# Design review: a nanobody against a PadR-family transcription regulator

The target was a protein from the Bacteroidota/Chlorobiota group containing a PadR transcription regulator N-terminal domain. Its site was a largely acidic helical surface with some exposed hydrophobic side chains.

Target sequence: MYICHMYSSELIKGTLKTIVLNLLKEQGRMYGYEITQRVKELTDEKIQITEGALYPTLHSLEKQGQLKTEKEYIGKRVRKYYSLTEEGKVMADERVNEFADFINTMKFLLDLKGGINNA

Starting nanobody (VHH): EVQLVESGGGLVQPGGSLRLSCAASGRSISTDFMAWYRQAPGKGRELVAGITIGGTTIYADSVKGRFTISRDNAKNTLYLQMNSLRPEDTAVYYCAAGKPFHGYPSPRDPSSYDYWGQGTLVTVSS

In silico complex, binder last:
């Protein structure tokens, strides 16, 4: 698995499920290449997900019941679309909330304060 | 100590309505995934409805369109509005709180929840 660019793979690795779930929650159904391109666009190319990282993540989420799939023919090619189940929508919201709390906690721990502890 | 205390259960005729309340103490529910579960005699506990901190909801198929989950963070209270009640809704209803993530199964898995109330009985009968 290889995730290029601004951030180490270690920093990004723990966020991939959260990124995928949130993107599908916001965008509806998407196929794999489309997901990689949209993440690249939204992050100003700072996060570029490889297919080698993405597809195991999609598979795991599908097995956990958080994604569903459908196939569609584009001419002679088959394209597999992913979308959230109802459970996946809940998990997307939960993971984003957890990550937001983690960010605030790390701001405090690393002395990156901007009113975190005054709220 | 964290406590969840359900109220509002009772006997109601088919087609009637009830509103369940779950008063929380020792912890703010504003930061939790909250859920209502129910357990009919001789059956396991099943998810009735859940709500995230951001307001995303999930419902059992059997109650969609009839039940509404909501919360009031100022009162630290979770609600379940139950309309068009049917005899098959008869059960003990439980309030639950937790965060079903980090490889935990799902909102529909009771083991994902850290805190439970003692339950309130709802009986729907003629």
């Amino acid at each position: 698995m290889y995730i290029c660019h601004m951030y180490s793979s270690e920093l990004i690795k723990g966020t991939l499920k959260t990124i995928v779930l949130n993107l599908l929650k916001e965008q509806g159904r998407m196929y794999g290449y489309e997901i990689t391109q949209r993440v690249k666009e939204l992050t100003d190319e700072k996060i570029q997900i490889t297919e080698g990282a993405l597809y195991p993540t999609l598979h795991s989420l599908e097995k956990q019941g958080q994604l569903k799939t459908e196939k569609e023919y584009i001419g002679k090619r088959v394209r597999k679309y992913y979308s959230l189940t109802e459970e996946g929508k809940v998990m997307a919201d939960e993971r984003v909330n957890e990550f937001a709390d983690f960010i605030n906690t790390m701001k405090f721990l690393l002395d990156l304060k901007g009113g975190i502890n005054n709220a | 100590e964290v406590q969840l205390v359900e109220s509002g259960g009772g006997l109601v005729q088919p087609g009637g309505s009830l509103r369940l309340s779950c008063a929380a103490s020792g912890r703010s529910i504003s930061t939790d995934f909250m859920a209502w579960y129910r357990q009919a005699p001789g059956k396991g506990r099943e998810l009735v409805a859940g709500i995230t901190i951001g307001g995303t909801t999930i419902y059992a198929d059997s109650v969609k369109g009839r039940f509404t989950i909501s919360r009031d963070n100022a009162k630290n209270t979770l609600y379940l509005q139950m309309n068009s009640l049917r005899p098959e809704d008869t059960a003990v209803y439980y309030c639950a709180a937790g965060k079903p993530f980090h490889g935990y199964p799902s909102p529909r898995d009771p083991s994902s929840y850290d805190y439970w109330g003692q339950g309130t009985l709802v009986t729907v009968s003629s």

None of these binders was made or assayed; all structures and binding outcomes were computed. Numbering is sequential along each chain rather than following an antibody scheme.

Initially, binder Phe33, Thr52, Thr56, Ile58 and Pro107 gathered around target Val90. Both threonines hydrogen-bonded to target Asp93, and framework Lys64 formed a salt bridge with target Glu86. Each step mutated the working design, meaning the best so far.

## 1. F101T and R108F

In CDR3, Phe101 rested against target Glu98, and Arg108 grazed target Glu87. The variant was predicted to be a weaker binder than the working design. It had no reliable pose, leaving unclear whether the lost ring or the lost charge mattered more.

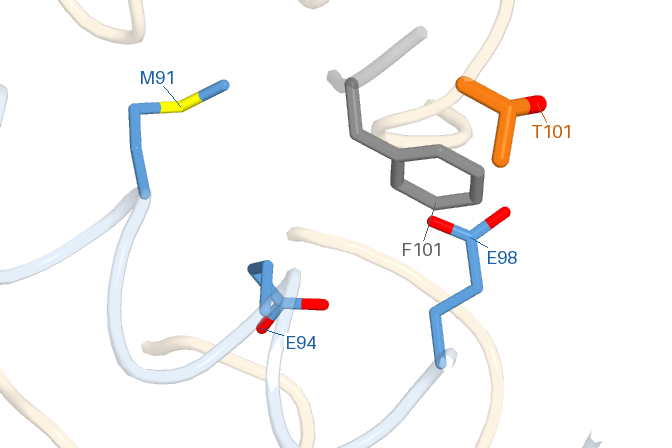
F101T is shown near target Met91, Glu94 and Glu98, with the old side chain gray, the new one orange and target residues blue. Each close-up shows one of several predicted models, with close polar atoms joined by dashes; the text follows the consensus of the predictions, so the two can differ.

## 2. T52E and K99R

Thr52 in CDR2 touched target Val90 and hydrogen-bonded to Asp93, while Lys99 in CDR3 had no stable contact. The mutations were expected to leave the nanobody less able to bind. No dependable pose emerged, but replacing a hydroxyl with a carboxylate beside Asp93 plausibly traded a hydrogen bond for repulsion.

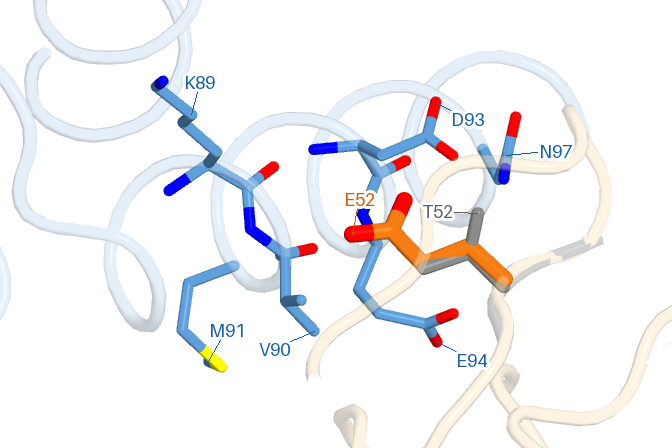
T52E is overlaid on the earlier pose, near target Val90 and Asp93.

## 3. F101Y

This mutation added a hydroxyl to binder Phe101, which lay against target Glu98. Per the model, it probably left recognition intact. Tyrosine kept that contact and also reached target Asn97 and Asp101, apparently to little benefit, so Phe101 stayed.

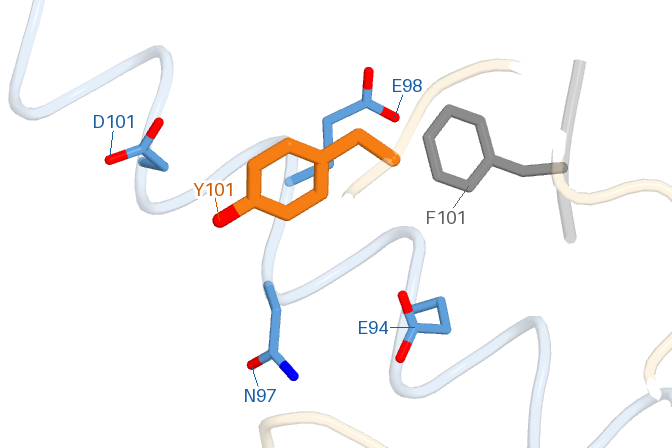
F101Y is shown near target Asn97, Glu98 and Asp101, with the old binder overlaid on the new pose.

## 4. T56H

Thr56 in CDR2 packed against target Lys89, Val90 and Asp93, hydrogen-bonding to the last. Set against the working design, the variant showed inferior predicted binding. It could not be placed with confidence; the bulkier imidazole probably could not reproduce threonine's close fit and hydrogen bond.

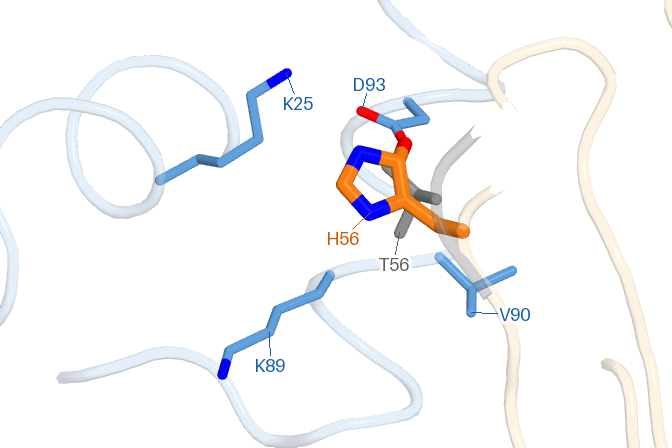
T56H is shown with target Lys25, Lys89, Val90 and Asp93.

## 5. I53Q and P105N

Ile53 in CDR2 leaned on target Asn97, whereas Pro105 in CDR3 had no consistent partner. The variant was modelled as a weaker binder than the working design. Its pose was uncertain, so contacts could not explain the decline or assign it to either amide.

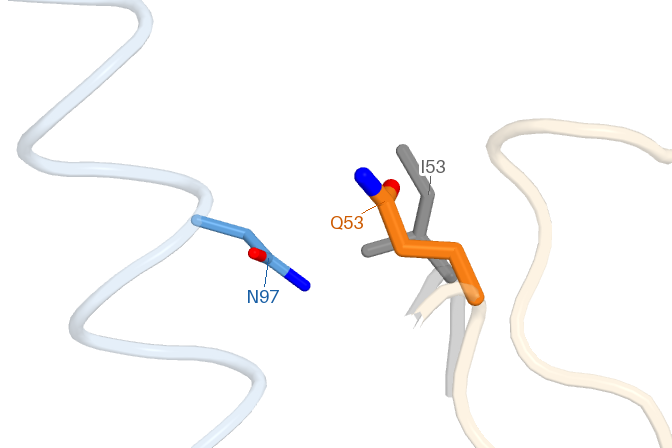
I53Q is shown beside target Asn97.

## 6. G98R

Gly98, at the base of CDR3, made no lasting target contact. Arginine there was expected to leave the nanobody far better able to bind. It formed a salt bridge with target Glu94, while binder Pro107 lost its packing on target Val90. A long cationic side chain reaching the acidic helix likely explained the gain, and G98R entered the working design.

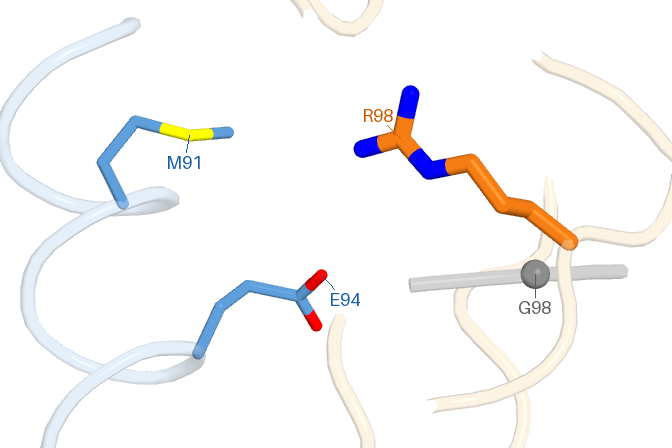
G98R is shown with target Met91 and Glu94.

## 7. I53A and P105R

Binder Ile53 packed against target Asn97, and binder Pro105 now brushed target Met91. Per the model, the pair probably enhanced recognition, and both were kept.

Ala53 and Arg105 only skimmed those same partners, but contacts shifted elsewhere. The backbones of binder Pro100 and Gly103 gained hydrogen bonds to target Arg95, binder Tyr104 lost its packing on target Glu94 and its hydrogen bond to Glu98, and binder Asp61 approached the like-charged target Glu86. A resettled CDR3 may have helped, though neither mutation could be credited alone.

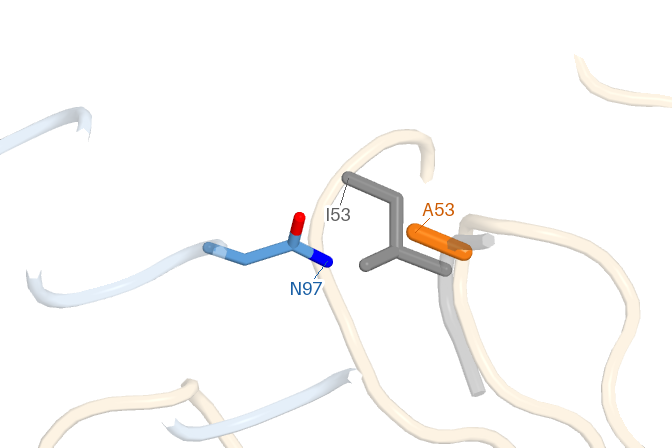
I53A is shown beside target Asn97.

## 8. A53L and R98N

Binder Ala53 grazed target Asn97, and binder Arg98 paired with target Glu94. Compared with the working design, the variant's computed binding was far inferior. Leu53 only brushed Glu94, Asn98 found no stable partner, and both backbone bonds to target Arg95 disappeared. Short, neutral asparagine could not replace the salt bridge, a likely cause given step 6, although leucine may have contributed.

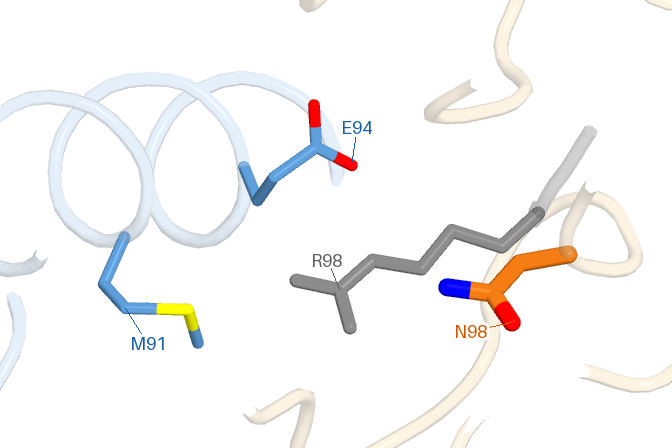
R98N is shown with target Met91 and Glu94.

## 9. Y59K and Y104R

Tyr59 in CDR2 lightly touched target Glu86, while Tyr104 in CDR3 lay against target Lys17, Met91 and Arg95. The variant was predicted to be a weaker binder than the working design. Lys59 still only grazed Glu86. Arg104 formed a salt bridge with target Glu98 but sat near Arg95, which lost both backbone bonds. Repulsion and lost ring packing may have outweighed the new ion pair.

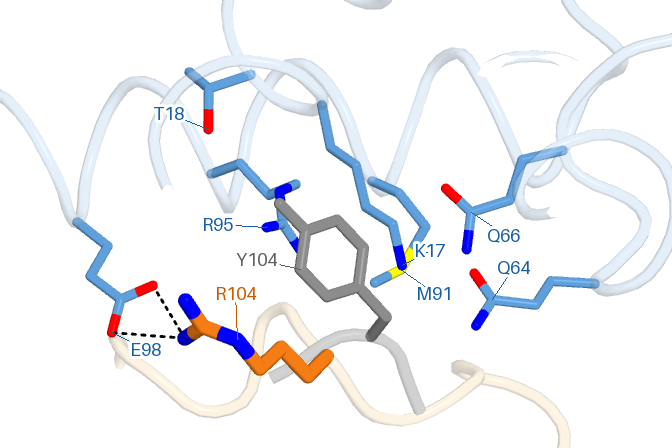
Y104R is shown with target Lys17, Met91, Arg95 and Glu98.

## 10. F101H and G103Y

Binder Phe101 contacted target Glu98, and the Gly103 backbone bonded to target Arg95. These mutations were expected to leave the nanobody less able to bind. His101 had no persistent contact, while Tyr103 packed against Glu98. Binder Tyr104 gained a hydrogen bond to Glu98 but left target Lys17, and both backbone bonds to Arg95 were lost. Replacing glycine may have distorted the loop, though its effect was not isolated.

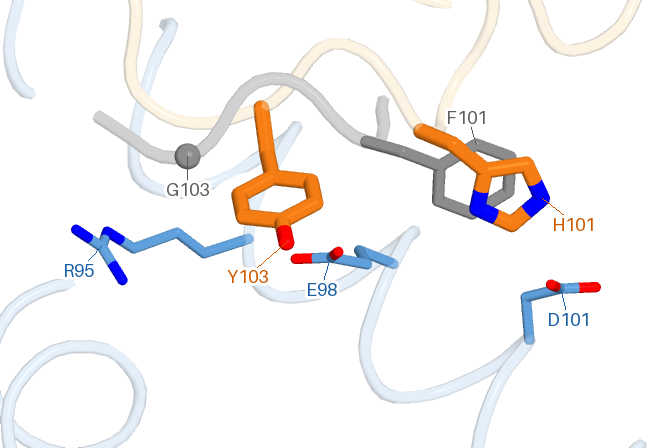
G103Y and F101H are shown with target Arg95, Glu98 and Asp101.

## 11. Y104V

Binder Tyr104 spanned target Lys17, Met91 and Arg95. Per the model, valine probably impaired recognition. It retained the Met91 and Arg95 packing but lost Lys17, and both backbone bonds to Arg95 went, although binder Tyr59 gained one to target Glu86. A short, branched side chain seemed a poor substitute for a ring.

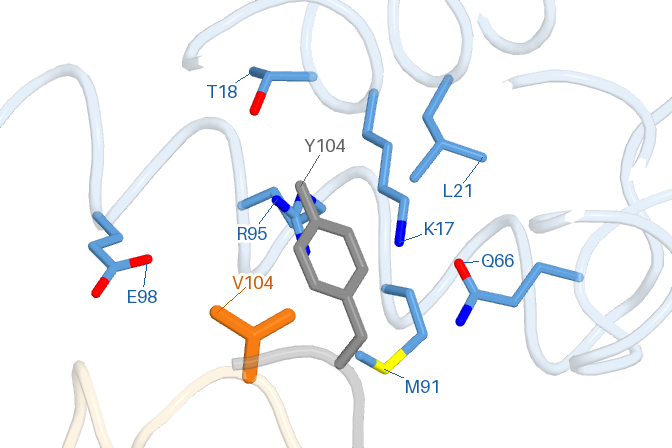
Y104V is shown with target Lys17, Met91 and Arg95.

## 12. Y104W

Here a larger ring replaced the same tyrosine against target Lys17, Met91 and Arg95. Set against the working design, the variant was indistinguishable in predicted binding. Tryptophan added target Leu21 and Gln66 to those contacts, but binder Pro100 lost its bond to Arg95. These effects may have cancelled, and tyrosine stayed.

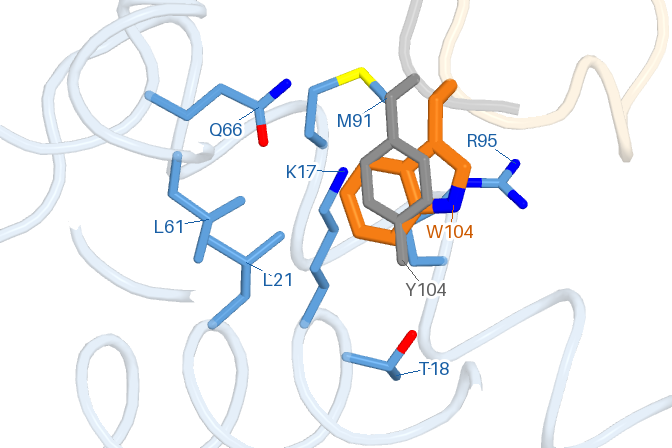
Y104W is shown with target Lys17, Leu21, Gln66, Met91 and Arg95.

## 13. P100E and Y104S

Binder Pro100 bonded through its backbone to target Arg95, which binder Tyr104 touched along with target Lys17 and Met91. The variant was modelled as a far weaker binder than the working design. Glu100 had no steady partner, Ser104 merely skimmed Met91 and Arg95, and binder Gly103 lost its Arg95 bond. Although binder Phe101 gained contact with target Asn97, losing the ring and adding negative charge near an acidic surface could both have hurt.

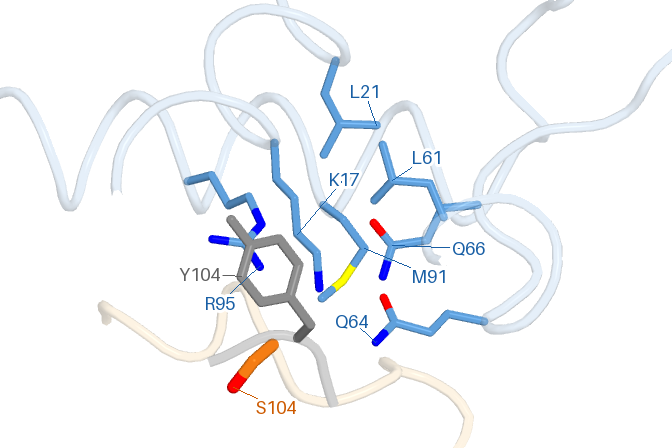
Y104S is shown with target Lys17, Met91 and Arg95.

## 14. I58V and P107R

Ile58 in CDR2 covered target Glu86, Glu87 and Val90, and Pro107 in CDR3 also met Glu87. The pair was expected to leave the nanobody far less able to bind. No trustworthy pose resulted. Trimming isoleucine or replacing the compact, rigid proline may have disrupted their shared patch.

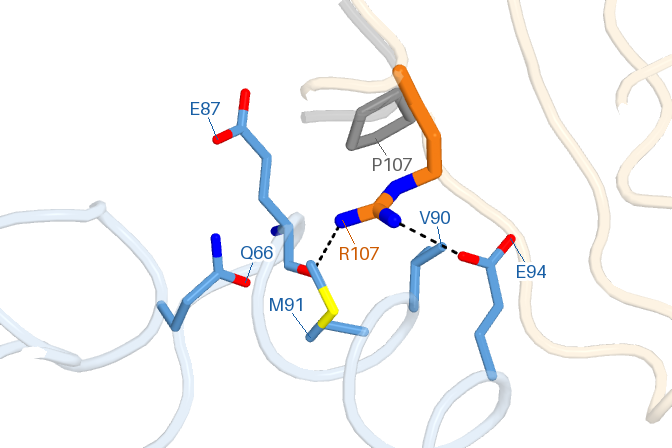
P107R is shown with target Glu87, Val90, Met91 and Glu94.

## 15. G54D and Y104H

Gly54 in CDR2 had no regular contact, while binder Tyr104 still rested on target Lys17, Met91 and Arg95. Per the model, these mutations probably enhanced recognition, and both were kept.

His104 packed against target Glu98 and hydrogen-bonded to it through both backbone and side chain. Asp54 touched target Asp93 despite their like charges. Binder Tyr59 gained a backbone bond to target Glu86, and binder Asp61 was no longer close to that acid. Binder Pro100 lost its Arg95 bond, and Phe101 its Glu98 contact. Histidine's polar ring plausibly suited the carboxylate, but the two mutations were not separated.

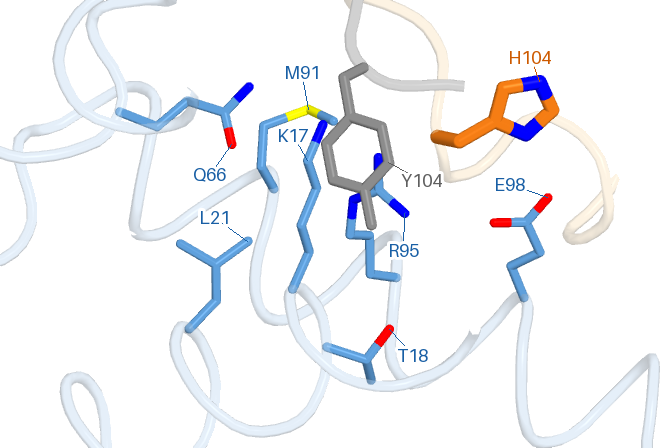
Y104H is shown with target Lys17, Met91, Arg95 and Glu98.

## The final design and what the target wants

The best design came from step 15 and carried I53A, G54D, G98R, Y104H and P105R. It was predicted to bind far better than the start, with a confidently modelled interface.

Final sequence: EVQLVESGGGLVQPGGSLRLSCAASGRSISTDFMAWYRQAPGKGRELVAGITADGTTIYADSVKGRFTISRDNAKNTLYLQMNSLRPEDTAVYYCAARKPFHGHRSPRDPSSYDYWGQGTLVTVSS

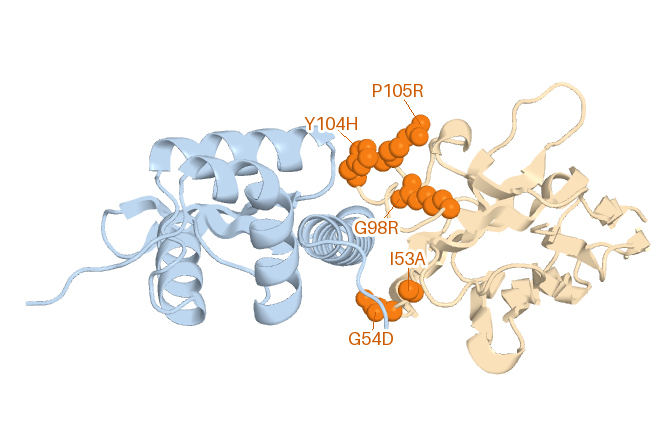
The final complex is shown with the target pale blue, the binder pale orange and side chains that differ from the start as orange spheres.

The predictions favored hydrophobic cover over target Val90, supplied by binder Phe33 and Ile58, with small hydroxyl side chains at binder positions 52 and 56 bonding to target Asp93. Around this core, binder Lys64, Arg98 and Arg108 paired with target Glu86, Glu94 and Glu87, respectively. Arg98 had the clearest support, as the only single mutation to improve predicted binding.

At binder position 104, the predictions favored an aromatic ring: tyrosine or tryptophan against target Met91 and Arg95, or histidine, tried only with G54D, bonding to target Glu98. They disfavored valine there and histidine at 56. Paired mutations also argued, less directly, against glutamate at binder positions 52 and 100, and against changing Ile58, Gly103 or Pro107. Despite the site's acidity, added positive charge did not reliably improve predicted binding, and neither did a larger ring with more contacts.